Interviewer: How does a binder hold on to a surface where a few hydrophobic side chains lie among many charged ones?

Designer: That is the problem at this site on a PLD phosphodiesterase domain-containing protein from Nitrososphaerota. A helix offers phenylalanine and leucines amid lysines and arginines, beside a polar loop. Covering such a surface displaces water, so its polar groups need new partners. All structures and outcomes here are computed, not measured.

Interviewer: The target sequence is: MISNRGIVEKIASSGLIWSGEMTTDIRSLFFKSLQAAKSSITISAFSMGNENSDVIEFFKIIQNKLVGRKKVMIIANDDENLKKFSRTKLLLLSERFPENFTLRLFDPKRAGKNMILHSKLTIIDRKFALVGSANISRQALEHNYEMMIKISGKSVSMMDDMMIRLSQAIEEGDDY

The starting minibinder, 73 residues long, is: STLEEQKEELLKLRRKVRKSEKENADDDMDEEEVEEYERLYISVYRMDPEWLEELEKKFAAEEEEDDDDDDDD

Co-folded model of the target and the binder:
């Protein structure tokens, strides 16, 4: 059997010239993928936006998954890249769904050498991943020139395992 | 009483949070105001989650109409 380590299933973009004619748009791929999750969602977020209709919709989808007892893990920077509304919503989800929602706040000052969590990664059911430049913000989902690829195959579980390892390091106060 | 006072203060702080996103430097929040916004959001949600969920739903609907108006050049 040929090993399917990574298969590019779809390319999405935002930006007037790219989106709609050359690719599907990032907002559509992102929200549809989250809505399709049947068991788990893992997110690495460099930046999450302030209150607007897209960020509200993101949290509505995540809440619905947690109400449906799906597992959700989000790792986000605990600095100015995590806007106040998003930080508040994450804290609220963590309180409401302690059994199914895992929140990890990456502390750039504690990571040493001014390192940040810079990946923009969404993993659905350990089966496919969305990887690209887009943050969880209206600017990235609708306006900026951004790219996002949907990949499947063996590399997806490897990426999810990487996030689990980072989650454990943050939880235990290890160097990261 | 206390819930209604918390809702009123939350609405004030929420307006400040939204204003700071629009890059109005005159209304930047200090750390204590940010912490109070977070505490009040969670506290109000505990006491009256339906009120807060309806507030968010109304905002999302209103913002989408404003975006459409902005695109009507």
């Amino acid at each position: 059997m040929i090993s399917n380590r990574g298969i590019v299933e779809k390319i999405a973009s935002s930006g007037l010239i790219w989106s709609g004619e050359m690719t599907t748009d990032i907002r559509s791929l992102f929200f549809k993928s989250l809505q399709a999750a049947k068991s788990s969602i893992t997110i690495s977020a460099f930046s999450m936006g302030n209150e607007n209709s897209d960020v509200i919709e993101f949290f509505k989808i995540i809440q619905n998954k947690l109400v449906g007892r799906k597992k959700v893990m989000i790792i986000a920077n605990d600095d100015e890249n995590l806007k106040k509304f998003s930080r508040t919503k994450l804290l609220l989800l963590s309180e409401r769904f302690p059994e199914n929602f895992t929140l990890r706040l990456f502390d750039p000052k504690r990571a040493g050498k001014n390192m940040i969590l810079h990946s923009k990664l969404t993993i659905i059911d350990r089966k496919f991943a969305l990887v690209g430049s887009a943050n969880i913000s209206r600017q990235a989902l609708e306006h900026n020139y951004e790219m996002m690829i949907k990949i499947s195959g063996k590399s997806v579980s490897m990426m999810d395992d990487m996030m689990i390892r980072l989650s454990q390091a943050i939880e235990e106060g290890d160097d990261y | 009483s206390t819930l209604e006072e918390q809702k009123e203060e939350l609405l004030k702080l929420r307006r400040k949070v939204r204003k700071s996103e629009k890059e109005n430097a005159d209304d930047d929040m200090d750390e204590e105001e940010v912490e109070e916004y977070e505490r009040l959001y969670i506290s109000v949600y505990r006491m009256d989650p339906e009120w807060l969920e309806e507030l968010e739903k109304k905002f999302a609907a209103e913002e989408e109409e404003d975006d459409d108006d902005d695109d009507d050049d």

Each variant edits the parent sequence, meaning the best binder so far. What happens with E38H+Y41R+F59Y?

Designer: In binder helix 2, Glu38 forms a salt bridge with target Arg87, and Tyr41 rests on target Phe85, Thr88 and Lys89. Phe59, in helix 3, meets target Glu51. Predicted affinity is far lower, and no reliable pose emerges. Removing an acid and adding arginine beside a basic helix may cause repulsion, though no edit is isolated.

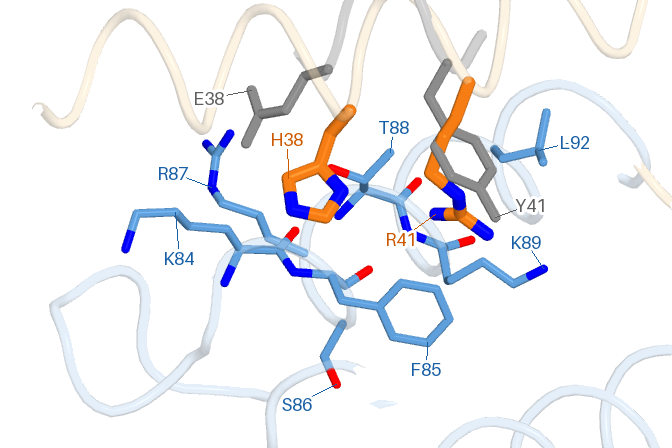
Y41R and E38H laid onto the parent pose near target Phe85, Arg87, Thr88 and Lys89, with old side chains gray, new ones orange and target residues blue. Here and below, any dashes link polar atoms that lie close in one sampled model; the text follows the consensus of the predictions, so the two can differ.

Interviewer: What about E56Q?

Designer: Glu56, in binder helix 3, pairs with target Lys89. The edit is expected to hurt greatly. The pose shifts, and Gln56 lies against target Ile56 without the salt bridge. Glutamine is nearly the same size but neutral, so the charge probably matters.

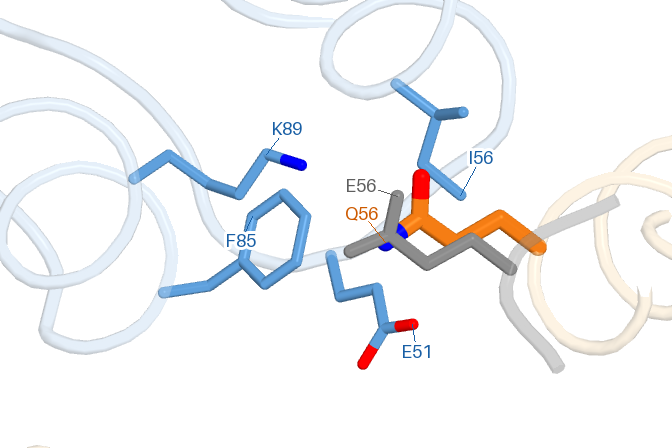
E56Q with target Glu51, Ile56, Phe85 and Lys89.

Interviewer: And E38V+E56L+E63L?

Designer: These binder acids pair with target Arg87, Lys89 and Arg138 respectively, and Glu63 also hydrogen-bonds to target Ser53. The variant is predicted to bind far more weakly. It cannot be placed with confidence, plausibly because hydrophobic side chains leave those target charges without partners.

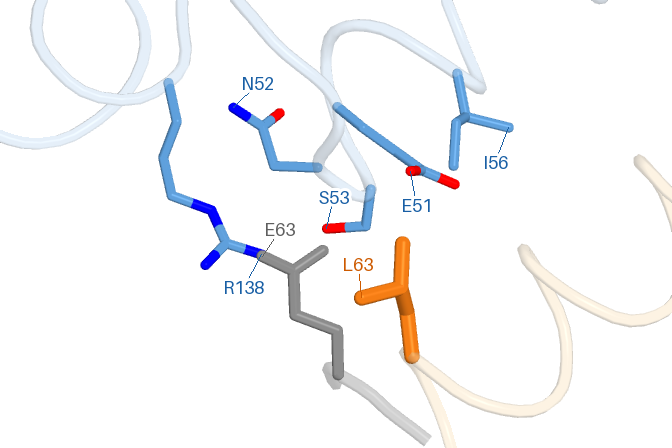
E63L with target Asn52, Ser53 and Arg138.

Interviewer: What does E38Q do?

Designer: Binder Glu38 touches target Thr88 as well as pairing with Arg87. Predicted affinity is about the same, so the parent sequence stays. Gln38 keeps the Thr88 contact and hydrogen-bonds to Arg87, suggesting that a neutral polar partner suffices here.

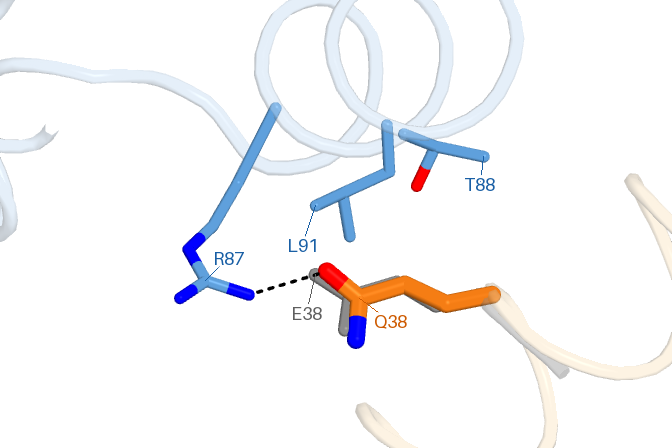
E38Q with target Arg87, Thr88 and Leu91.

Interviewer: How does Y37Q+Y45E+E56A fare?

Designer: In binder helix 2, Tyr37 lies against target Lys84 and Thr88, and Tyr45 against target Leu92 and Arg96. Binder Glu56 pairs with Lys89. Together the edits are expected to hurt badly, and no dependable pose is found. Losing the aromatic surfaces may contribute, but losing the charge at 56 could be enough.

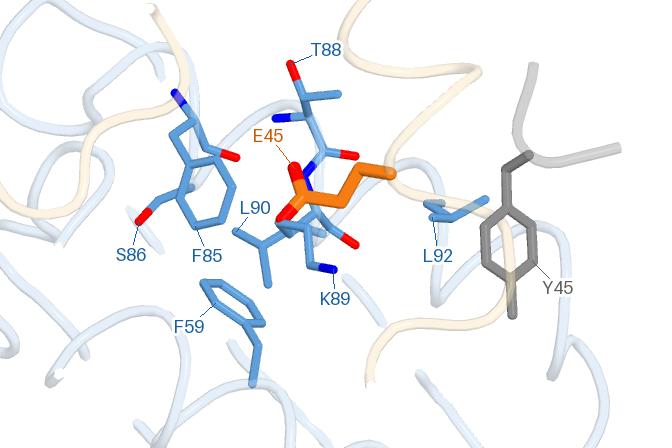
Y45E laid onto the parent pose, with target Phe85, Thr88, Lys89 and Leu92.

Interviewer: What about E21Q?

Designer: Glu21, in binder helix 1, touches Asn50 in the target's loop. This variant is predicted to bind more weakly. Gln21 still touches Asn50, and binder Tyr45 gains a hydrogen bond to target Gln63, so the contacts don't explain the decline.

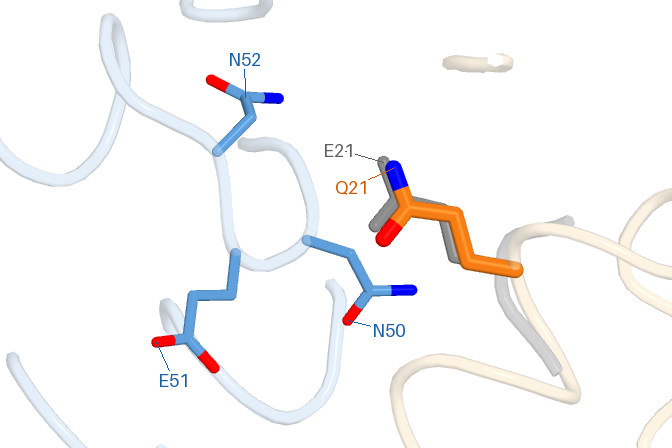
E21Q with target Asn50, Glu51 and Asn52.

Interviewer: And R14K+V17T+E64K?

Designer: In binder helix 1, Arg14 lies against target Glu51 in a salt bridge, and Val17 rests on target Lys84. Glu64, in helix 3, grazes target Ser53. Predicted affinity is much lower. Lys14 keeps the bridge without the packing, Thr17 hardly reaches Lys84, and Lys64 brushes target Arg138. Looser packing and neighbouring positive charges could both be responsible.

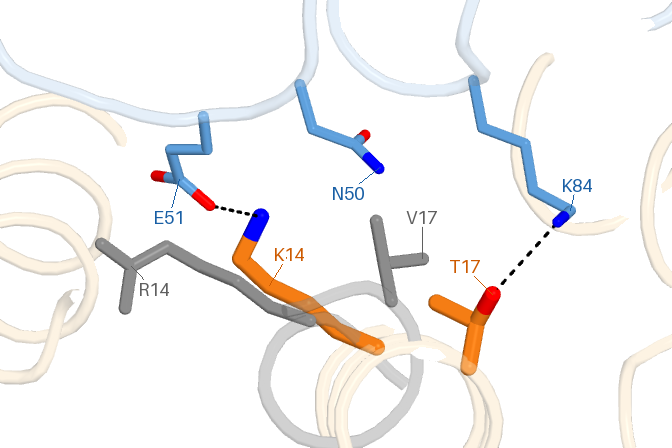
V17T and R14K with target Asn50, Glu51 and Lys84.

Interviewer: What happens with E64D?

Designer: Binder Glu64 has only that glancing contact with target Ser53. The edit is expected to help, and this variant becomes the parent sequence. Asp64 hydrogen-bonds to the side chain and backbone of Ser53 and forms a salt bridge with target Arg138, which binder Glu63 gives up. A side chain shorter by one methylene seems to place the same charge where both partners can reach it.

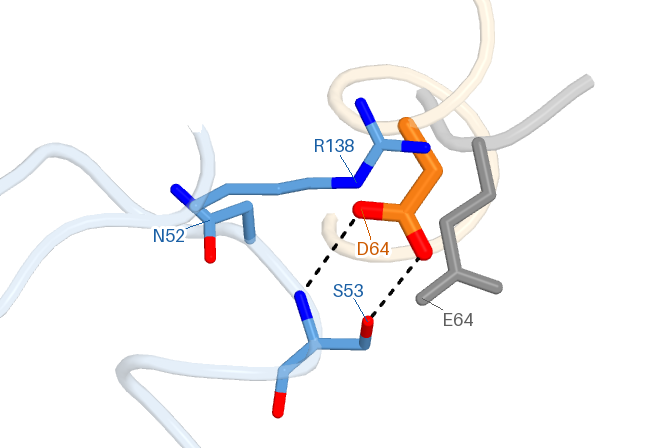
E64D, with the old binder laid onto the new pose, near target Asn52, Ser53 and Arg138.

Interviewer: How about D64Q+D68Y+D69E?

Designer: Binder Asp64 holds target Ser53 and Arg138. In the binder's acidic tail, Asp68 has no steady partner and Asp69 skims target Asn50 and Gln139. Predicted affinity is lower. Gln64 only grazes Arg138, Tyr68 scarcely meets Gln139, and Glu69 makes no lasting contact. The lost Asp64 network is the likeliest cause, though the tail edits may contribute.

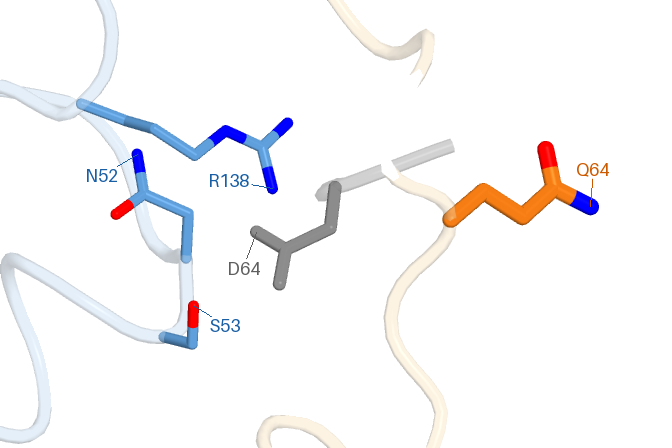
D64Q with target Asn52, Ser53 and Arg138.

Interviewer: And E56K+D64F+D68T?

Designer: Binder Glu56 and Asp64 pair with target Lys89 and Arg138, while Asp68 is unengaged. The combination is predicted to bind much more weakly, with no trustworthy pose. Lysine at 56 would presumably repel Lys89, and a phenyl ring cannot reproduce aspartate's hydrogen bonds.

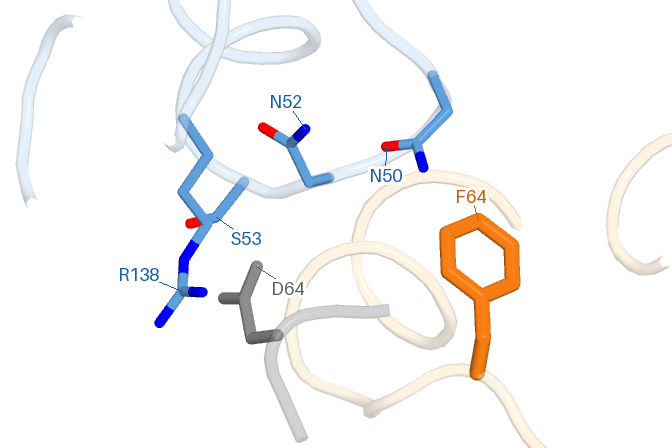
D64F laid onto the parent pose near target Asn52, Ser53 and Arg138.

Interviewer: What does Y45V+E56V+E63D do?

Designer: Binder Tyr45 covers target Leu92 and hydrogen-bonds to Arg96. Binder Glu56 meets target Ile56, Phe85 and Lys89, and Glu63 now lies along the target's loop, hydrogen-bonding to Asn50. These edits are expected to hurt severely. Both valines keep hydrophobic contacts but lose the polar ones, while Asp63 gives up Asn50 and bonds to target Arg138 through its backbone. The remaining packing apparently cannot make up for those losses.

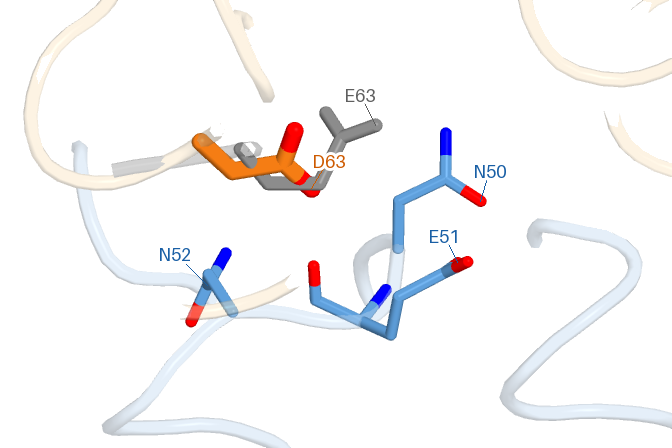
E63D with target Asn50, Glu51 and Asn52.

Interviewer: What about D67E?

Designer: Asp67, in the binder's tail, has no steady target contact. Predicted affinity is essentially unchanged, and the edit is not kept. Glu67 reaches target Arg138 for a salt bridge, while binder Asp73 loses a hydrogen bond to target His118. These may cancel, or an exposed bridge may be worth little.

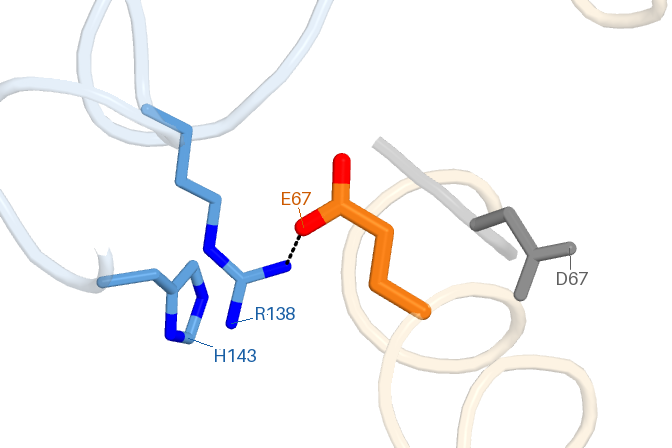
D67E with target Arg138 and His143.

Interviewer: And E63N?

Designer: Binder Glu63 hydrogen-bonds to target Asn50 and rests against Glu51 and Asn52. The edit is expected neither to help nor to hurt, so the parent sequence stands. Asn63 keeps the packing and bonds to the Glu51 backbone instead, probably an even trade.

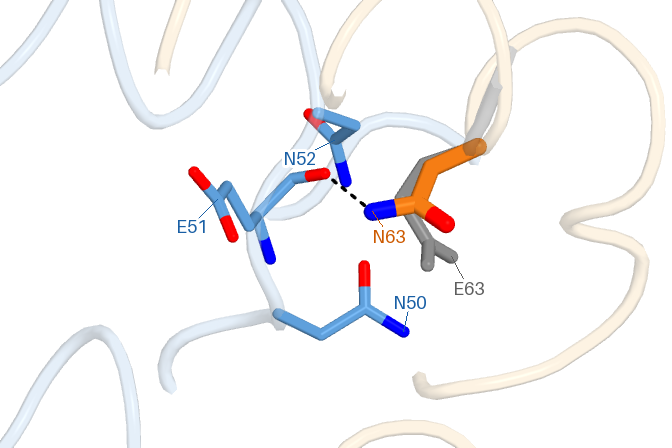
E63N with target Asn50, Glu51 and Asn52.

Interviewer: How does R14H+E21D+Y41F fare?

Designer: Binder Arg14 pairs with target Glu51, binder Glu21 now engages target Lys83 and Lys84, and binder Tyr41 covers target Phe85, Thr88 and Lys89. The variant is predicted to bind more tightly and becomes the parent sequence.

His14 hydrogen-bonds to Glu51 and settles against Phe85. Asp21 bonds to the backbone of Lys84 and Phe85, and Phe41 covers Thr88, Lys89 and Leu92. Binder Val17 also reaches Phe85, and binder Arg18 takes over the Glu51 salt bridge. Aspartate suits exposed backbone amides at the start of a helix, which may improve the fit here, but this variant cannot apportion credit.

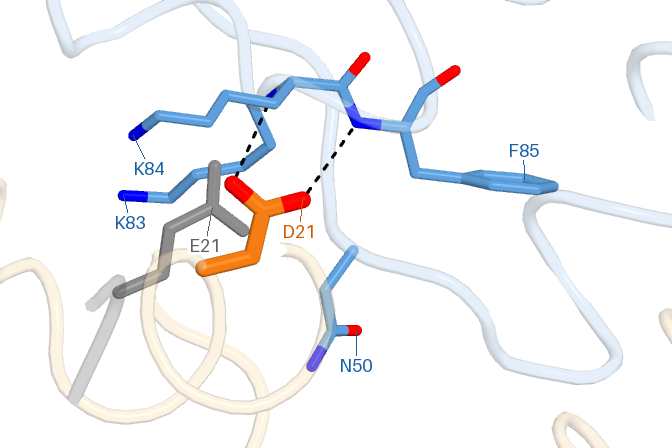
E21D with target Asn50, Lys83, Lys84 and Phe85.

Interviewer: What happens with K22R+E63N+D67E?

Designer: Lys22, in binder helix 1, skims target Asn50, binder Glu63 hydrogen-bonds to it, and Asp67 has no steady partner. Predicted affinity stays level, and none of the edits is kept. Arg22 remains peripheral, Glu67 is unengaged, and Asn63 again finds the backbone of target Glu51. Binder Arg18 loses its salt bridge, which suggests that link is dispensable.

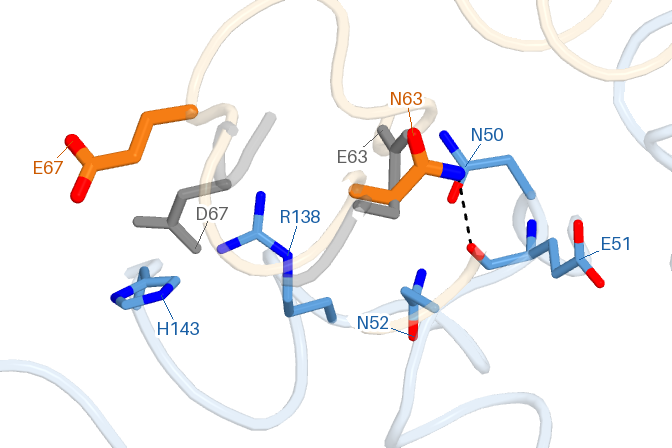
E63N and D67E with target Asn50, Glu51, Asn52 and Arg138.

Interviewer: What about D26H?

Designer: Asp26, in the loop after binder helix 1, pairs with target Lys84. The variant is predicted to bind about as tightly, leaving the parent sequence in place. His26 has no steady contact, so the bridge probably adds little, perhaps because water competes for it.

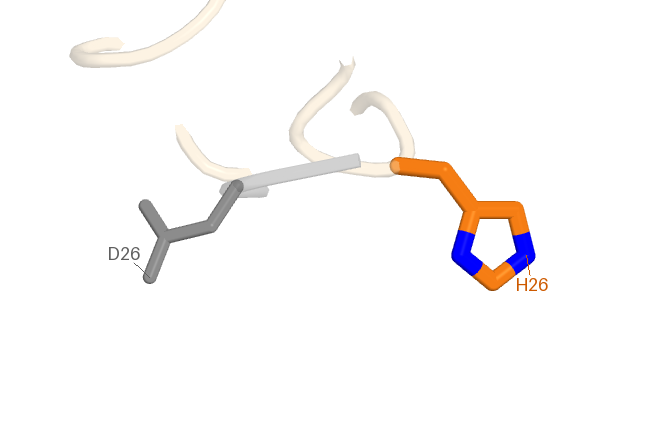
D26H, with the old binder laid onto the new pose and no target residue near enough to draw.

Interviewer: And D26H+K57E+E63N?

Designer: Binder Asp26 pairs with target Lys84, Lys57 in helix 3 has no steady partner, and Glu63 lines the target's loop. No real change in affinity is predicted, and the edits are not carried forward. His26 drops its bridge, Glu57 forms one with target Lys60, and Asn63 bonds to the backbone of target Glu51. Such peripheral charge pairs seem to count for little.

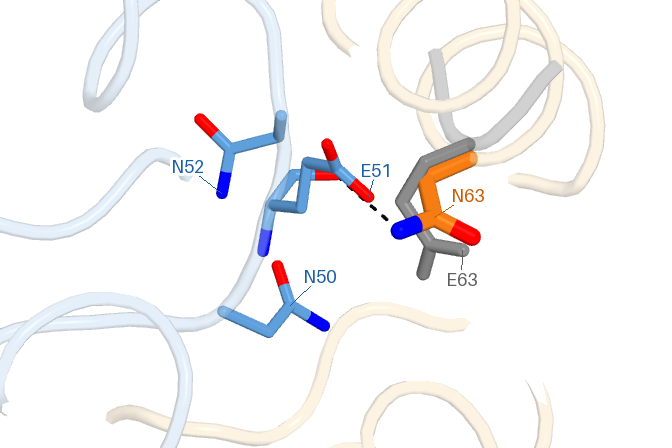
E63N with target Asn50, Glu51 and Asn52.

Interviewer: What does H14R do?

Designer: Binder His14 hydrogen-bonds to target Glu51 and lies against Phe85. Restoring arginine is expected to hurt greatly. Arg14 forms a salt bridge with Glu51 but misses Phe85, and binder Val17 and Arg18 lose their respective contacts with Phe85 and Glu51. This isolates histidine's value in the present sequence, probably as a compact ring that lets helix 1 sit closely.

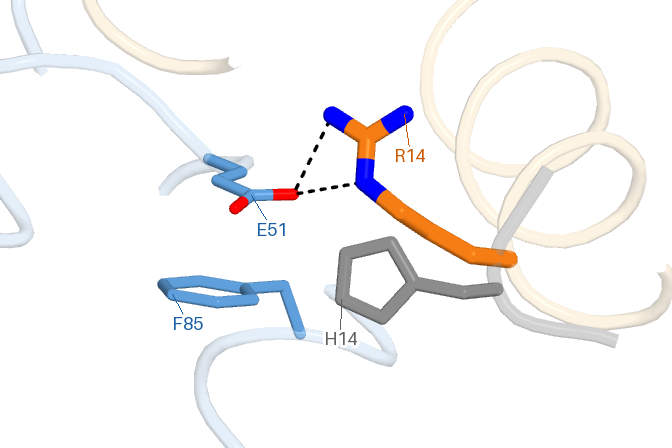
H14R with target Glu51 and Phe85.

Interviewer: Which design comes out best overall?

Designer: The one carrying R14H+E21D+Y41F+E64D. Its predicted affinity is far higher than the starting design's, and its interface is modelled with confidence.

Its sequence is: STLEEQKEELLKLHRKVRKSDKENADDDMDEEEVEEYERLFISVYRMDPEWLEELEKKFAAEEDEDDDDDDDD

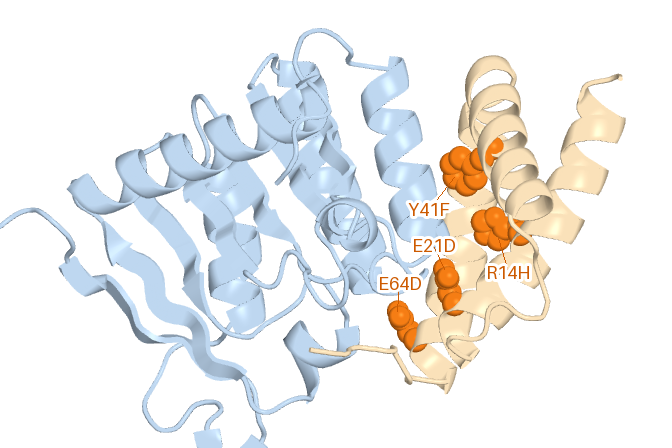
The whole final complex, with the target pale blue, the binder pale orange and the side chains changed by R14H+E21D+Y41F+E64D as orange spheres.

Interviewer: So what does this target want from a binder?

Designer: The predictions favor precisely placed acids around a packed centre. Single edits support binder Glu56 facing target Lys89, binder Asp64 joining target Ser53 and Arg138, and binder His14 against target Glu51 and Phe85.

With less direct evidence, they favor a short acid at binder position 21 for the backbone of target Lys84 and Phe85, valine at 17, and aromatic rings at 37, 41 and 45 along target Thr88, Leu92 and Arg96. Binder positions 38 and 63 accept neutral amides that still hydrogen-bond, and extra salt bridges at the rim bring no evident predicted gain.

They argue against removing the charge at binder position 56, lengthening the side chain at 64, returning arginine to 14, or replacing several interface acids with hydrophobic or basic residues.